Variants of a minibinder against a DUF427 domain-containing protein

The target was a DUF427 domain-containing protein from Alphaproteobacteria.

Target sequence: MSDTPDYKITFAAEPKRMRVVFNGETIADSTKSLVLRETHHADVHYFPRADVRMDFLHRTDHHTVCPFKGTASYWNIEAGGETVENAVWSYEDPIEAVSEIKGYISFYKDRVTIL

Starting binder sequence: QEELEEIQEILAEAKRFIQAAARKNNNPRIPGELYYVSFQLKSSGREYVALYDPITEEMSYRPRPPQ

Computed backbone of the complex, before any changes:
């Protein structure tokens, strides 16, 4: 008997303008973000890198492996005199199934304000 | 109680999917480097991280950090 694929990852274009704010600074502002939906997950917004103020982000050596998406790279946010550690991630070389978010930036929603 | 039952169900399901995906995608098997899969409970809305050790093949979990 073949396995039934019950674990799903899907993407939808986000029709709204989405902004990410940290400590009074706009870190991301996009009309082209994607919503990632995944089995047993809350929805997650991913932002095209071009719409993100990468100058507020500082790459760290932290990484995690998700078997469904690949290895995530992390950044700190430093803005307005404040720093939050490893609050930003991206899949720089994701597995084929999630290639749509290659290089996109996402944020921990309890560490920033997403509008 | 209800949350614990839901967590245990998700972890059992996740373990099977993680093992299959790791083989298919040739994920690295490095001592001390766990696989991370987040999940949200339907019962409470609380978020957790499932942790899988590819060496010992054991699952664990922890709540999403309070910060």
């Amino acid at each position: 008997m073949s396995d039934t694929p019950d674990y799903k990852i899907t993407f939808a274009a986000e029709p709204k303008r989405m902004r990410v704010v940290f400590n009074g600074e706009t870190i991301a502002d996009s009309t082209k973000s994607l919503v990632l939906r995944e089995t047993h997950h809350a929805d997650v917004h991913y932002f095209p890198r071009a719409d993100v103020r990468m100058d507020f982000l500082h790459r760290t050596d932290h990484h995690t492996v998700c078997p469904f998406k690949g290895t995530a790279s992390y950044w700190n946010i430093e803005a307005g005199g404040e720093t939050v550690e490893n609050a930003v991630w991206s899949y720089e070389d994701p597995i084929e199934a999630v290639s749509e978010i290659k290089g996109y930036i996402s944020f921990y929603k309890d560490r920033v304000t997403i509008l | 109680q209800e949350e614990l039952e839901e967590i245990q169900e998700i972890l059992a399901e996740a373990k099977r999917f993680i093992q299959a995906a790791a083989r298919k995608n040739n994920n690295p098997r490095i001592p001390g480097e766990l696989y991370y899969v987040s999940f949200q409970l339907k019962s409470s809305g609380r978020e957790y991280v499932a942790l899988y050790d590819p060496i010992t093949e054991e699952m664990s979990y922890r709540p999403r950090p309070p910060q």

All structures and binding outcomes here are a computer model's predictions, not measurements.

In round 1, under the binder edits p.Ile18Val and p.Ala21Phe, predicted binding was far worse than for the starting design. Both original residues lay in the first helix and rested against target Pro67 and Phe68. The variant could not be placed reliably on the target. Shortening one side chain and enlarging the other may have spoiled a close fit. The starting design remained the current lead.

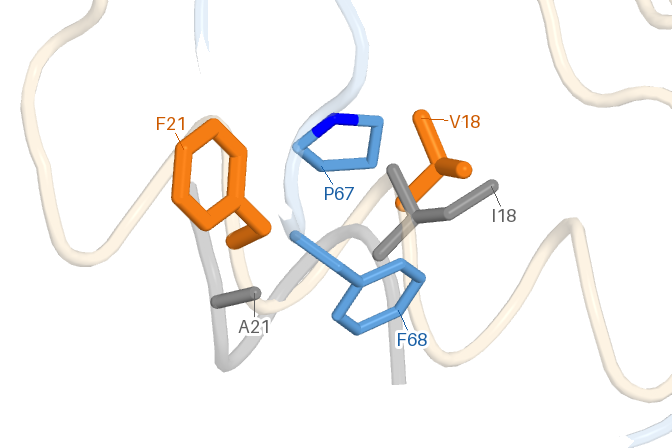
Binder edits p.Ile18Val and p.Ala21Phe near target Pro67 and Phe68, with old side chains gray, new ones orange and target residues blue. Dashes in these pictures mark polar contacts in a single prediction; the text counts only contacts that most of the models share.

In round 2, p.Ser38Asn and p.Arg64Asn were predicted to leave binding about the same. In the binder's first strand, Asn38 kept serine's contact with target His41 and added a hydrogen bond to it. Binder loop position 64 only grazed target Tyr108, before and after. The extra bond brought no evident net gain, and neither edit was kept.

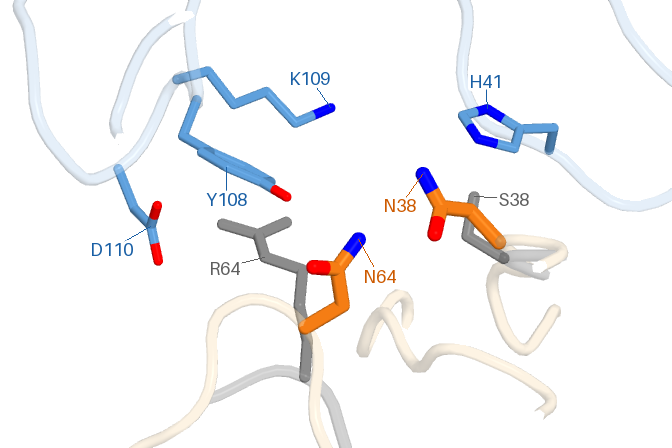
Edits p.Ser38Asn and p.Arg64Asn with target His41, Tyr108, Lys109 and Asp110.

Once p.Tyr36His and p.Pro66His were introduced in round 3, the modelled interaction strengthened. Binder His36, like tyrosine, lay against target Thr64 and paired with target Val65 through a hydrogen bond between backbones, which needs no particular ring. Near the binder's end, Pro66 had made no lasting contact, whereas His66 hydrogen-bonded to target Asp110. Histidine offers a donor that proline lacks, a plausible source of the gain, although the edits were not tested separately. This variant became the current lead.

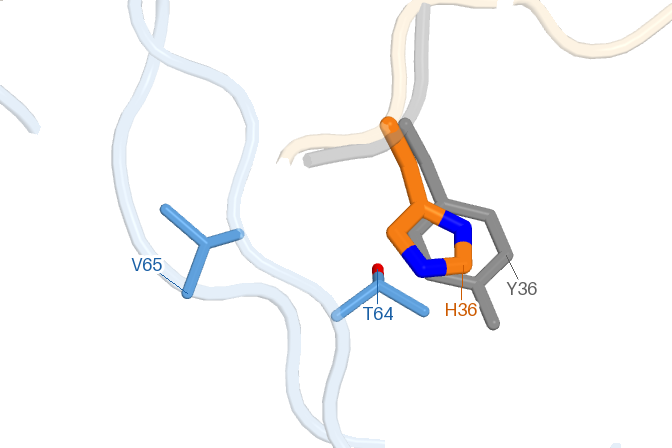
Edit p.Tyr36His beside target Thr64 and Val65.

In round 4, p.Phe17Leu with p.Ala21Phe appeared highly detrimental to predicted binding. In the current lead, helix residue Phe17 covered target Pro5, Asp6, Tyr7 and Phe68, while binder Ala21 sat against target Pro67 and Phe68. No dependable bound arrangement emerged, and the pair was dropped. Phenylalanine at binder position 21 had now featured in two large losses, suggesting little room there without proving it.

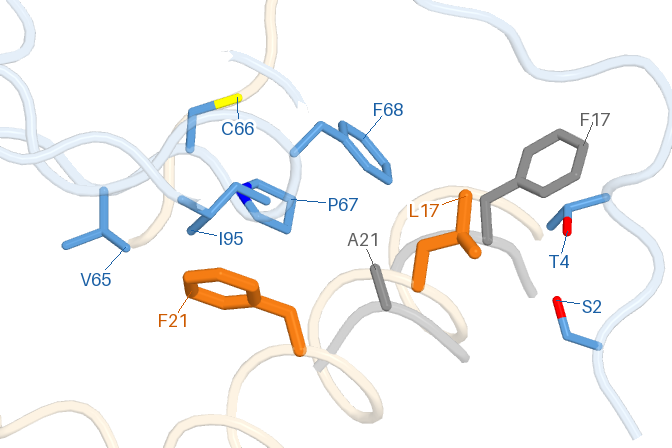
Edits p.Phe17Leu and p.Ala21Phe with target residues including Pro67, Phe68 and Ile95.

Under p.Asn27Arg and p.Tyr35Phe, in round 5, computed binding was much worse. Binder loop residue Asn27 had touched target Pro67, and binder strand residue Tyr35 had lain over target Val65 and Pro67. The edits put a long, charged side chain beside this nonpolar patch and removed a hydroxyl. The resulting complex was too uncertain to show which mattered, and the current lead stood.

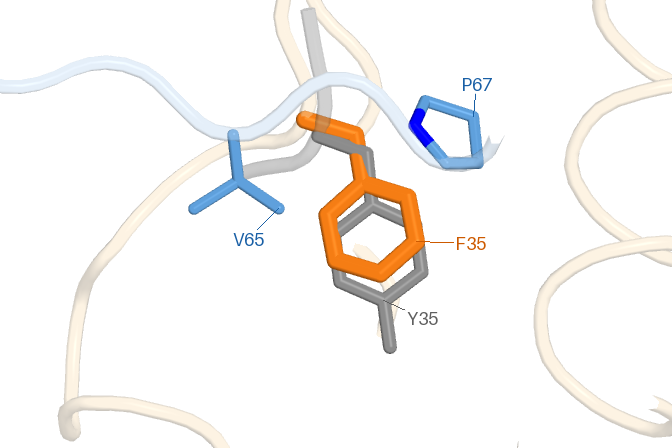
Edit p.Tyr35Phe with target Val65 and Pro67.

In round 6, p.Ile10Ser and p.His66Arg were predicted to weaken binding greatly. The binder's helical Ile10 had leaned on target His40, and its His66 had bonded to target Asp110. Serine offers less packing surface, and arginine, though complementary to aspartate in charge, has a longer reach than histidine. Either could have hurt, but the variant gave no trustworthy contacts to examine and was discarded.

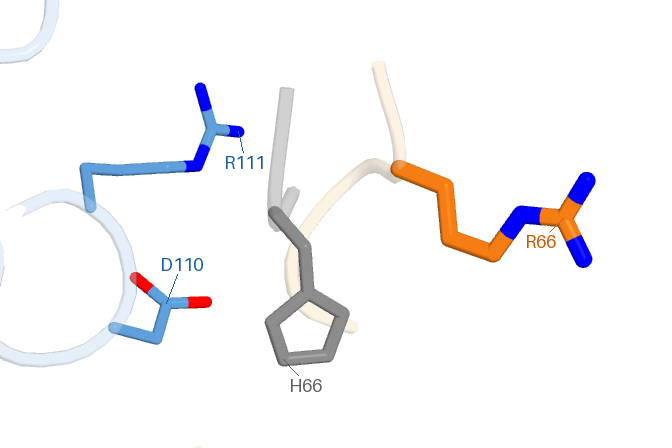
Edit p.His66Arg with target Asp110 and Arg111.

Once p.Phe17Tyr and p.Tyr35Phe were made in round 7, the predicted interaction weakened sharply. One added a hydroxyl to the ring facing target Pro5 through Tyr7 and Phe68, and the other removed one from the ring over target Val65 and Pro67. The binder's placement became uncertain, and neither edit was retained. The recurrence of p.Tyr35Phe made it a suspect, though the earlier contacts revealed no role for that hydroxyl.

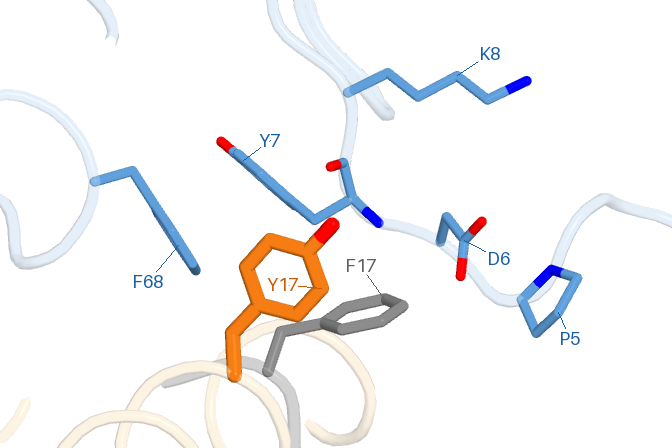
Edit p.Phe17Tyr, laid onto the earlier design's pose, with target Pro5, Asp6, Tyr7, Lys8 and Phe68.

In round 8, p.Phe17Leu with p.Ile18Val appeared very harmful to modelled binding. These helix neighbours had shared target Phe68, with the first also reaching target Pro5 through Tyr7 and the second target Pro67. Both replacements were nonpolar but smaller, so they may have left gaps. No reliable complex was available to confirm this, and the current lead stayed.

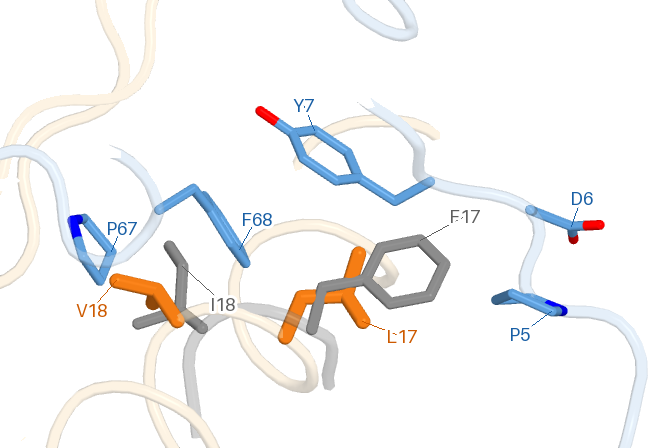
Edits p.Phe17Leu and p.Ile18Val with target Pro5, Asp6, Tyr7, Pro67 and Phe68.

Under p.Ile10Met and p.Ile18Leu, in round 9, expected binding was far poorer. The two helical isoleucines had met target His40 and the target Pro67–Phe68 pair, respectively. Their replacements were hydrophobic too, but lacked isoleucine's branch next to the backbone, hinting that shape mattered at one or both sites. The variant had no convincing placement and was set aside.

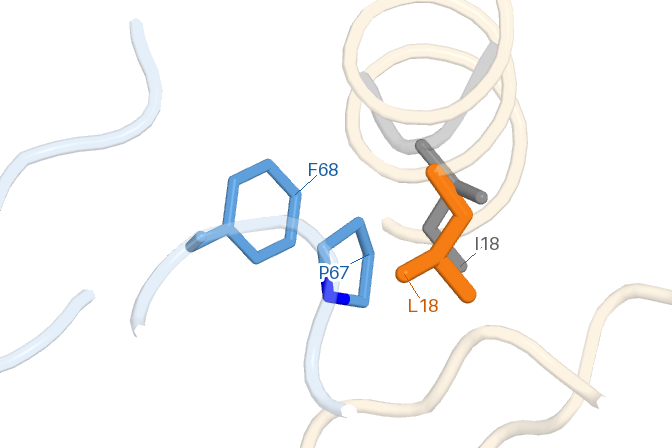
Edit p.Ile18Leu, laid onto the earlier design's pose, with target Pro67 and Phe68.

In round 10, p.Asn27Ile and p.Ser38Gly were predicted to strengthen binding greatly. Binder Ile27 kept the contact with target Pro67, now presenting a hydrocarbon surface to the nonpolar ring. Binder Gly38 exchanged serine's packing against target His41 for a hydrogen bond from its own backbone, perhaps because losing the side chain allowed a closer approach. Elsewhere, binder Glu47 gained a salt bridge to target Lys109. The credit could not be divided, and both edits entered the current lead.

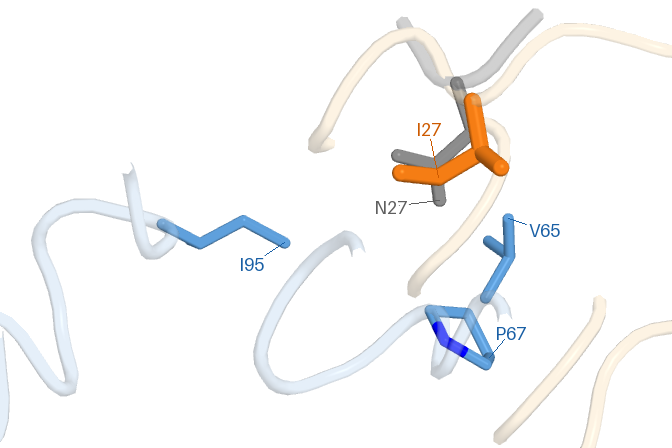
Edit p.Asn27Ile with target Val65, Pro67 and Ile95.

Once p.Phe17Val and p.Gln40Thr were introduced in round 11, the computed interaction weakened. Binder Val17 still touched target Tyr7 and Phe68 but no longer reached target Pro5 or Asp6. In the binder's first strand, Thr40 preserved the backbone pairing with target His40 and the contact with target His41, while trading packing against target Ala42 for a hydrogen bond to its backbone. Either change might have been responsible, and neither was kept.

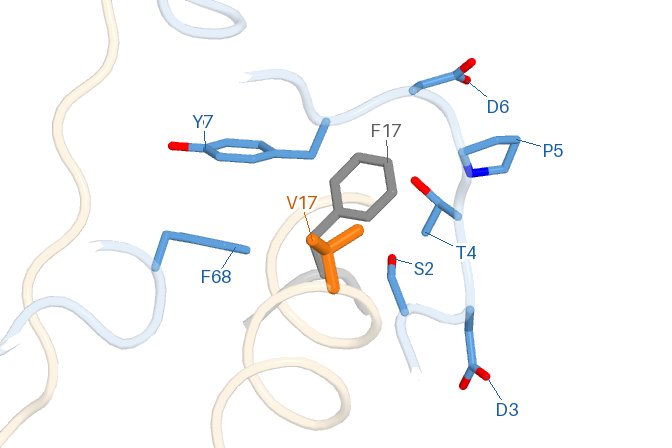
Edit p.Phe17Val with target Ser2 through Tyr7 and Phe68.

In round 12, p.Glu2Thr with p.Phe17Asp appeared beneficial to predicted binding. Binder loop position 2 had no persistent target contact in either form. Binder Asp17 touched target Tyr7 and Phe68 and gave up target Pro5 and Asp6, just as valine had. The contacts therefore did not explain the gain, but an aromatic ring was evidently dispensable here. Both edits were carried into the current lead.

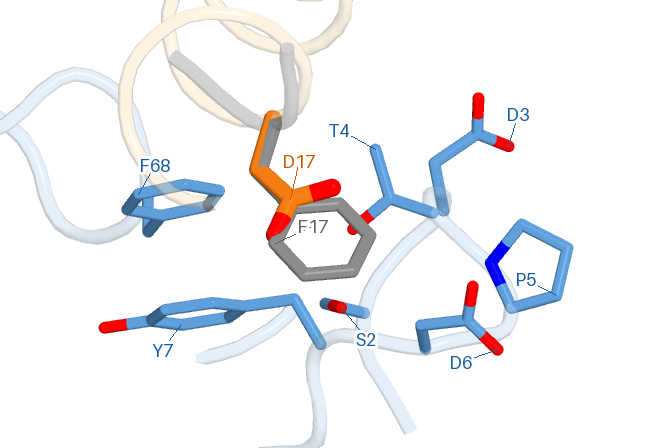
Edit p.Phe17Asp with target Ser2 through Tyr7 and Phe68.

Under p.Asp17Thr and p.Val37Lys, in round 13, modelled binding was far worse. Binder Thr17 kept aspartate's partners. Binder strand residue Val37 had rested on target Pro67 and Phe68; lysine left the proline, reached target Tyr7, formed a salt bridge with target Glu38 and bonded to the backbone of target Thr39. Meanwhile, binder Gly38 lost its bond to target His41, and binder His66 switched from target Asp110 to Arg111. The new polar contacts may have come at the cost of the strand's fit. The pair was dropped.

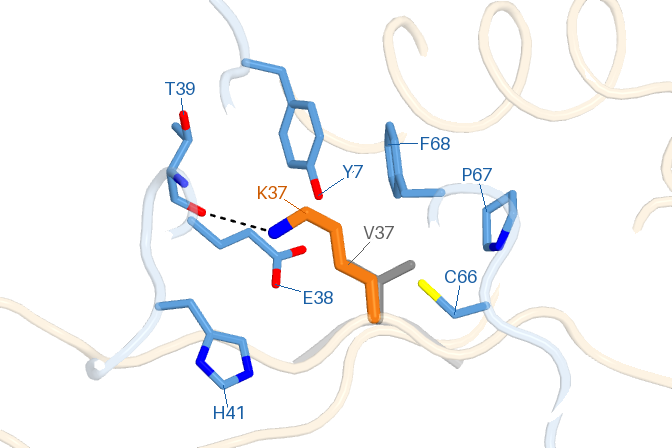
Edit p.Val37Lys with target residues including Tyr7, Glu38, Thr39, Pro67 and Phe68.

In round 14, p.Ile27Val and p.Tyr35Trp were predicted to leave binding essentially unchanged. Binder Val27 still met target Pro67, binder Trp35 covered target Val65 and Pro67 as tyrosine had, and binder Glu33 gained contact with target Val65. This patch seemed to accept a smaller aliphatic residue together with a larger ring. The current lead was retained.

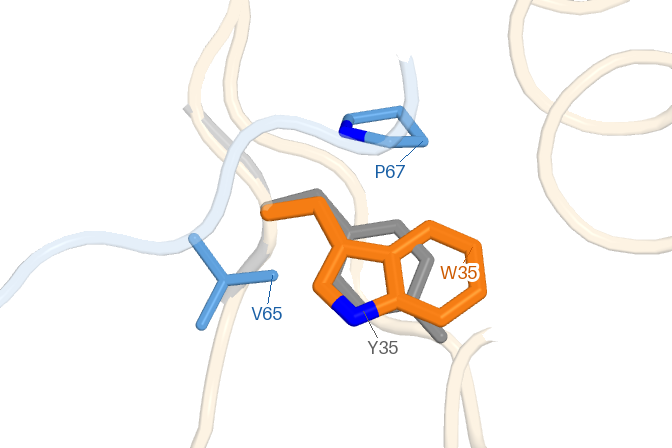
Edit p.Tyr35Trp with target Val65 and Pro67.

Once p.Ser44Thr and p.His66Ser were made in round 15, the predicted interaction persisted much as before. Binder loop position 44 formed no stable target contact with either residue. Binder Ser66 bonded to target Asp110 through its own backbone, which may have compensated for the missing histidine. Neither edit was adopted.

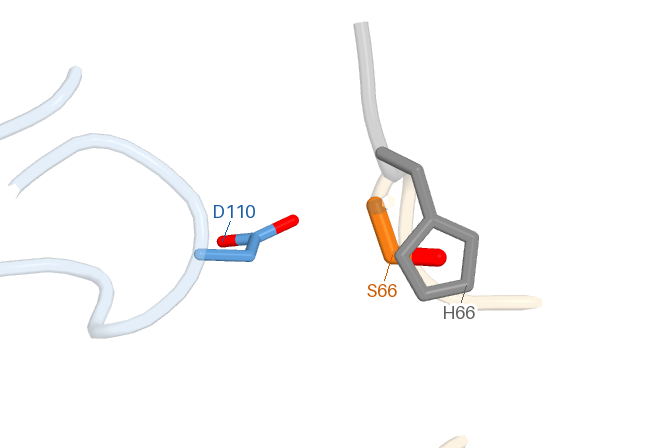
Edit p.His66Ser beside target Asp110.

In round 16, p.Val37Leu with p.Arg64Met appeared largely inconsequential for computed binding. Binder Leu37 kept target Phe68 but exchanged target Pro67 for Tyr7 and His41. Binder Met64 lay against target Tyr108, as arginine had in the current lead, without arginine's salt bridge to target Asp110. Binder Ile18 also lost target Phe68, and binder Tyr35 lost target Val65 and Pro67. The new packing may have offset these losses, and the current lead stayed.

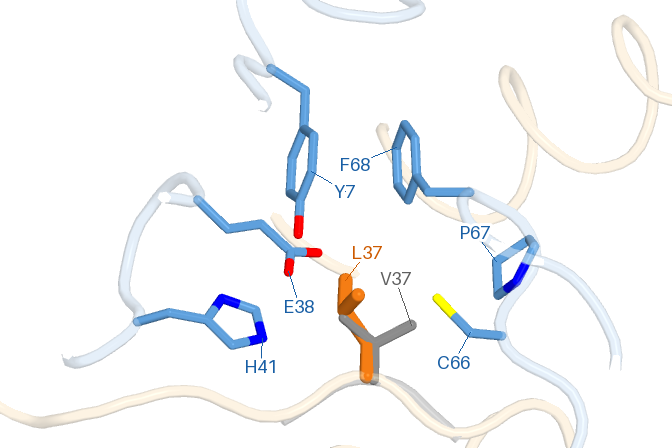
Edit p.Val37Leu with target residues including Tyr7, His41, Pro67 and Phe68.

Under p.Ala22Phe and p.Asn25Met, in round 17, predicted binding was much poorer. In the binder helix, Ala22 had brushed target Pro67, whereas phenylalanine found no steady partner. Binder Asn25 had bonded to the backbone of target Pro67 and rested on target Ile95; methionine, whose side chain cannot donate that bond, only skimmed both. Binder Ala21 and Ile27 also parted from target Pro67, and binder Gln40 from target Ala42, suggesting a wider loosening. The edits were discarded.

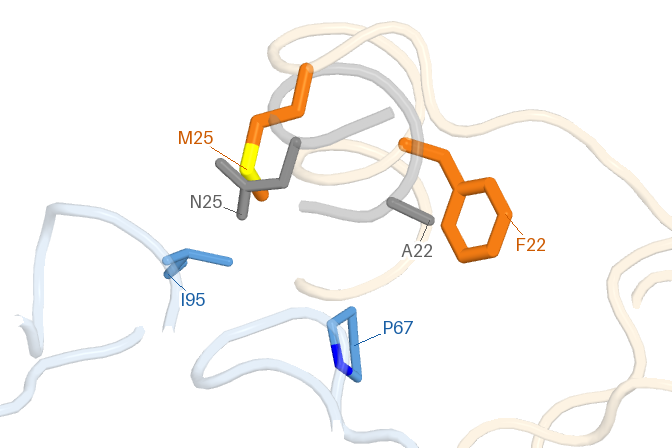
Edits p.Ala22Phe and p.Asn25Met with target Pro67 and Ile95.

In round 18, p.Ile10Gln and p.Gly38Leu were predicted to weaken binding severely. Binder Gln10 still touched target His40, though with a more polar side chain. Binder Leu38 lay against target His41 but lacked glycine's backbone hydrogen bond, possibly because its bulk held the strand away. Neither effect was isolated, and the current lead stood.

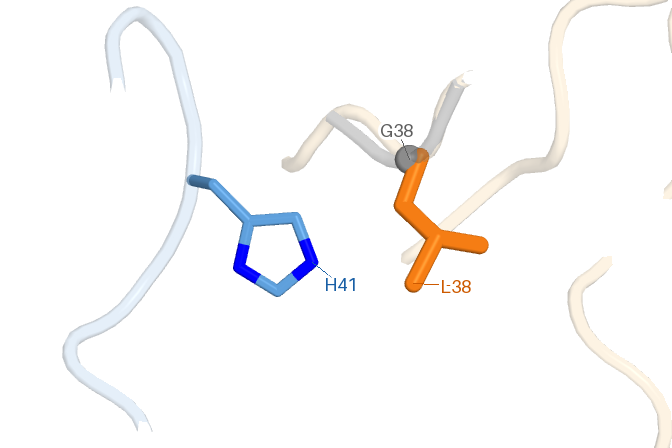
Edit p.Gly38Leu beside target His41.

Once p.Lys24Glu and p.Arg64Thr were introduced in round 19, the modelled interaction remained about as strong. Binder helix residue Lys24 had touched target Asp3; glutamate bonded to that residue's backbone and both touched and bonded to target Ser2. Binder Thr64 lost the salt bridge to target Asp110 and only grazed target Tyr108, while binder Tyr35 lost target Val65. Gains and losses may have balanced, and neither edit was kept.

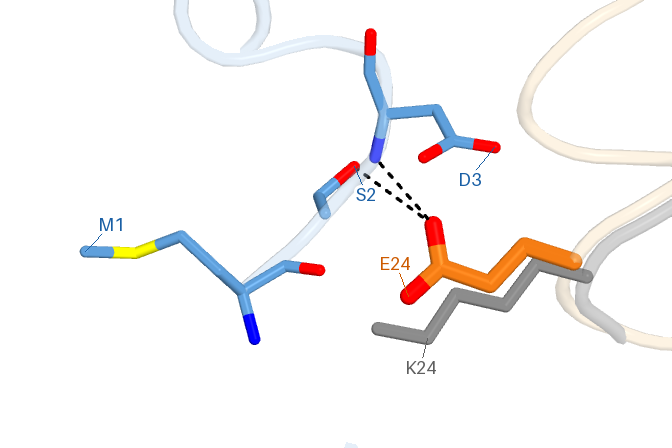
Edit p.Lys24Glu with target Met1, Ser2 and Asp3.

The best design overall came from round 12 and was predicted to bind far better than the start, with a confidently modelled interface. It carried p.Glu2Thr, p.Phe17Asp, p.Asn27Ile, p.Tyr36His, p.Ser38Gly and p.Pro66His.

Final binder sequence: QTELEEIQEILAEAKRDIQAAARKNNIPRIPGELYHVGFQLKSSGREYVALYDPITEEMSYRPRPHQ

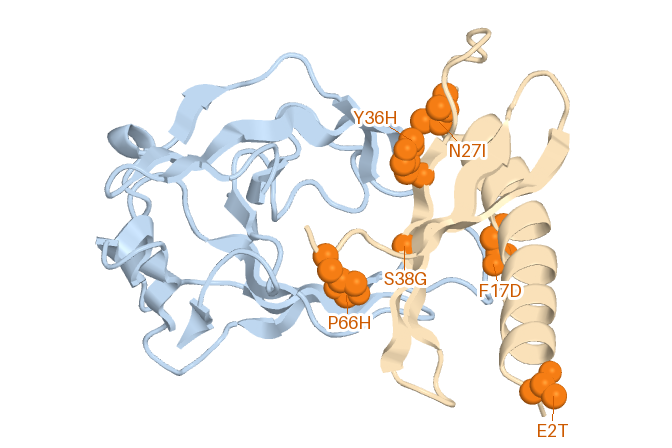
The whole final complex, with the target pale blue, the binder pale orange and side chains that differ from the start as orange spheres.

The predictions favored a closely fitted, mostly nonpolar surface around target Pro67 and Phe68. Binder Ile18, Ala21 and Val37 met both residues, while binder Ile27 and Tyr35 covered the proline and binder Asn25 bonded to its backbone. Valine at binder position 27, tryptophan at 35 and leucine at 37 were tolerated. The favored strand held on through its backbone, with binder His36, Gly38 and Gln40 bonding to target Val65, His41 and His40, respectively. Binder Ile10 and Glu13 added packing and a hydrogen bond at target His40. Aspartate served at binder position 17, as did a hydrogen-bonding residue at 66 facing target Asp110, whereas the salt bridge from binder position 64 seemed optional.

Because every edit came with a partner, the cautions are inferences. The predictions disfavored binders with added bulk at position 21, 22 or 38, a long positive side chain at 27 or 37, methionine at 25, phenylalanine at 35, or any of the tested replacements for isoleucine at 10 and 18.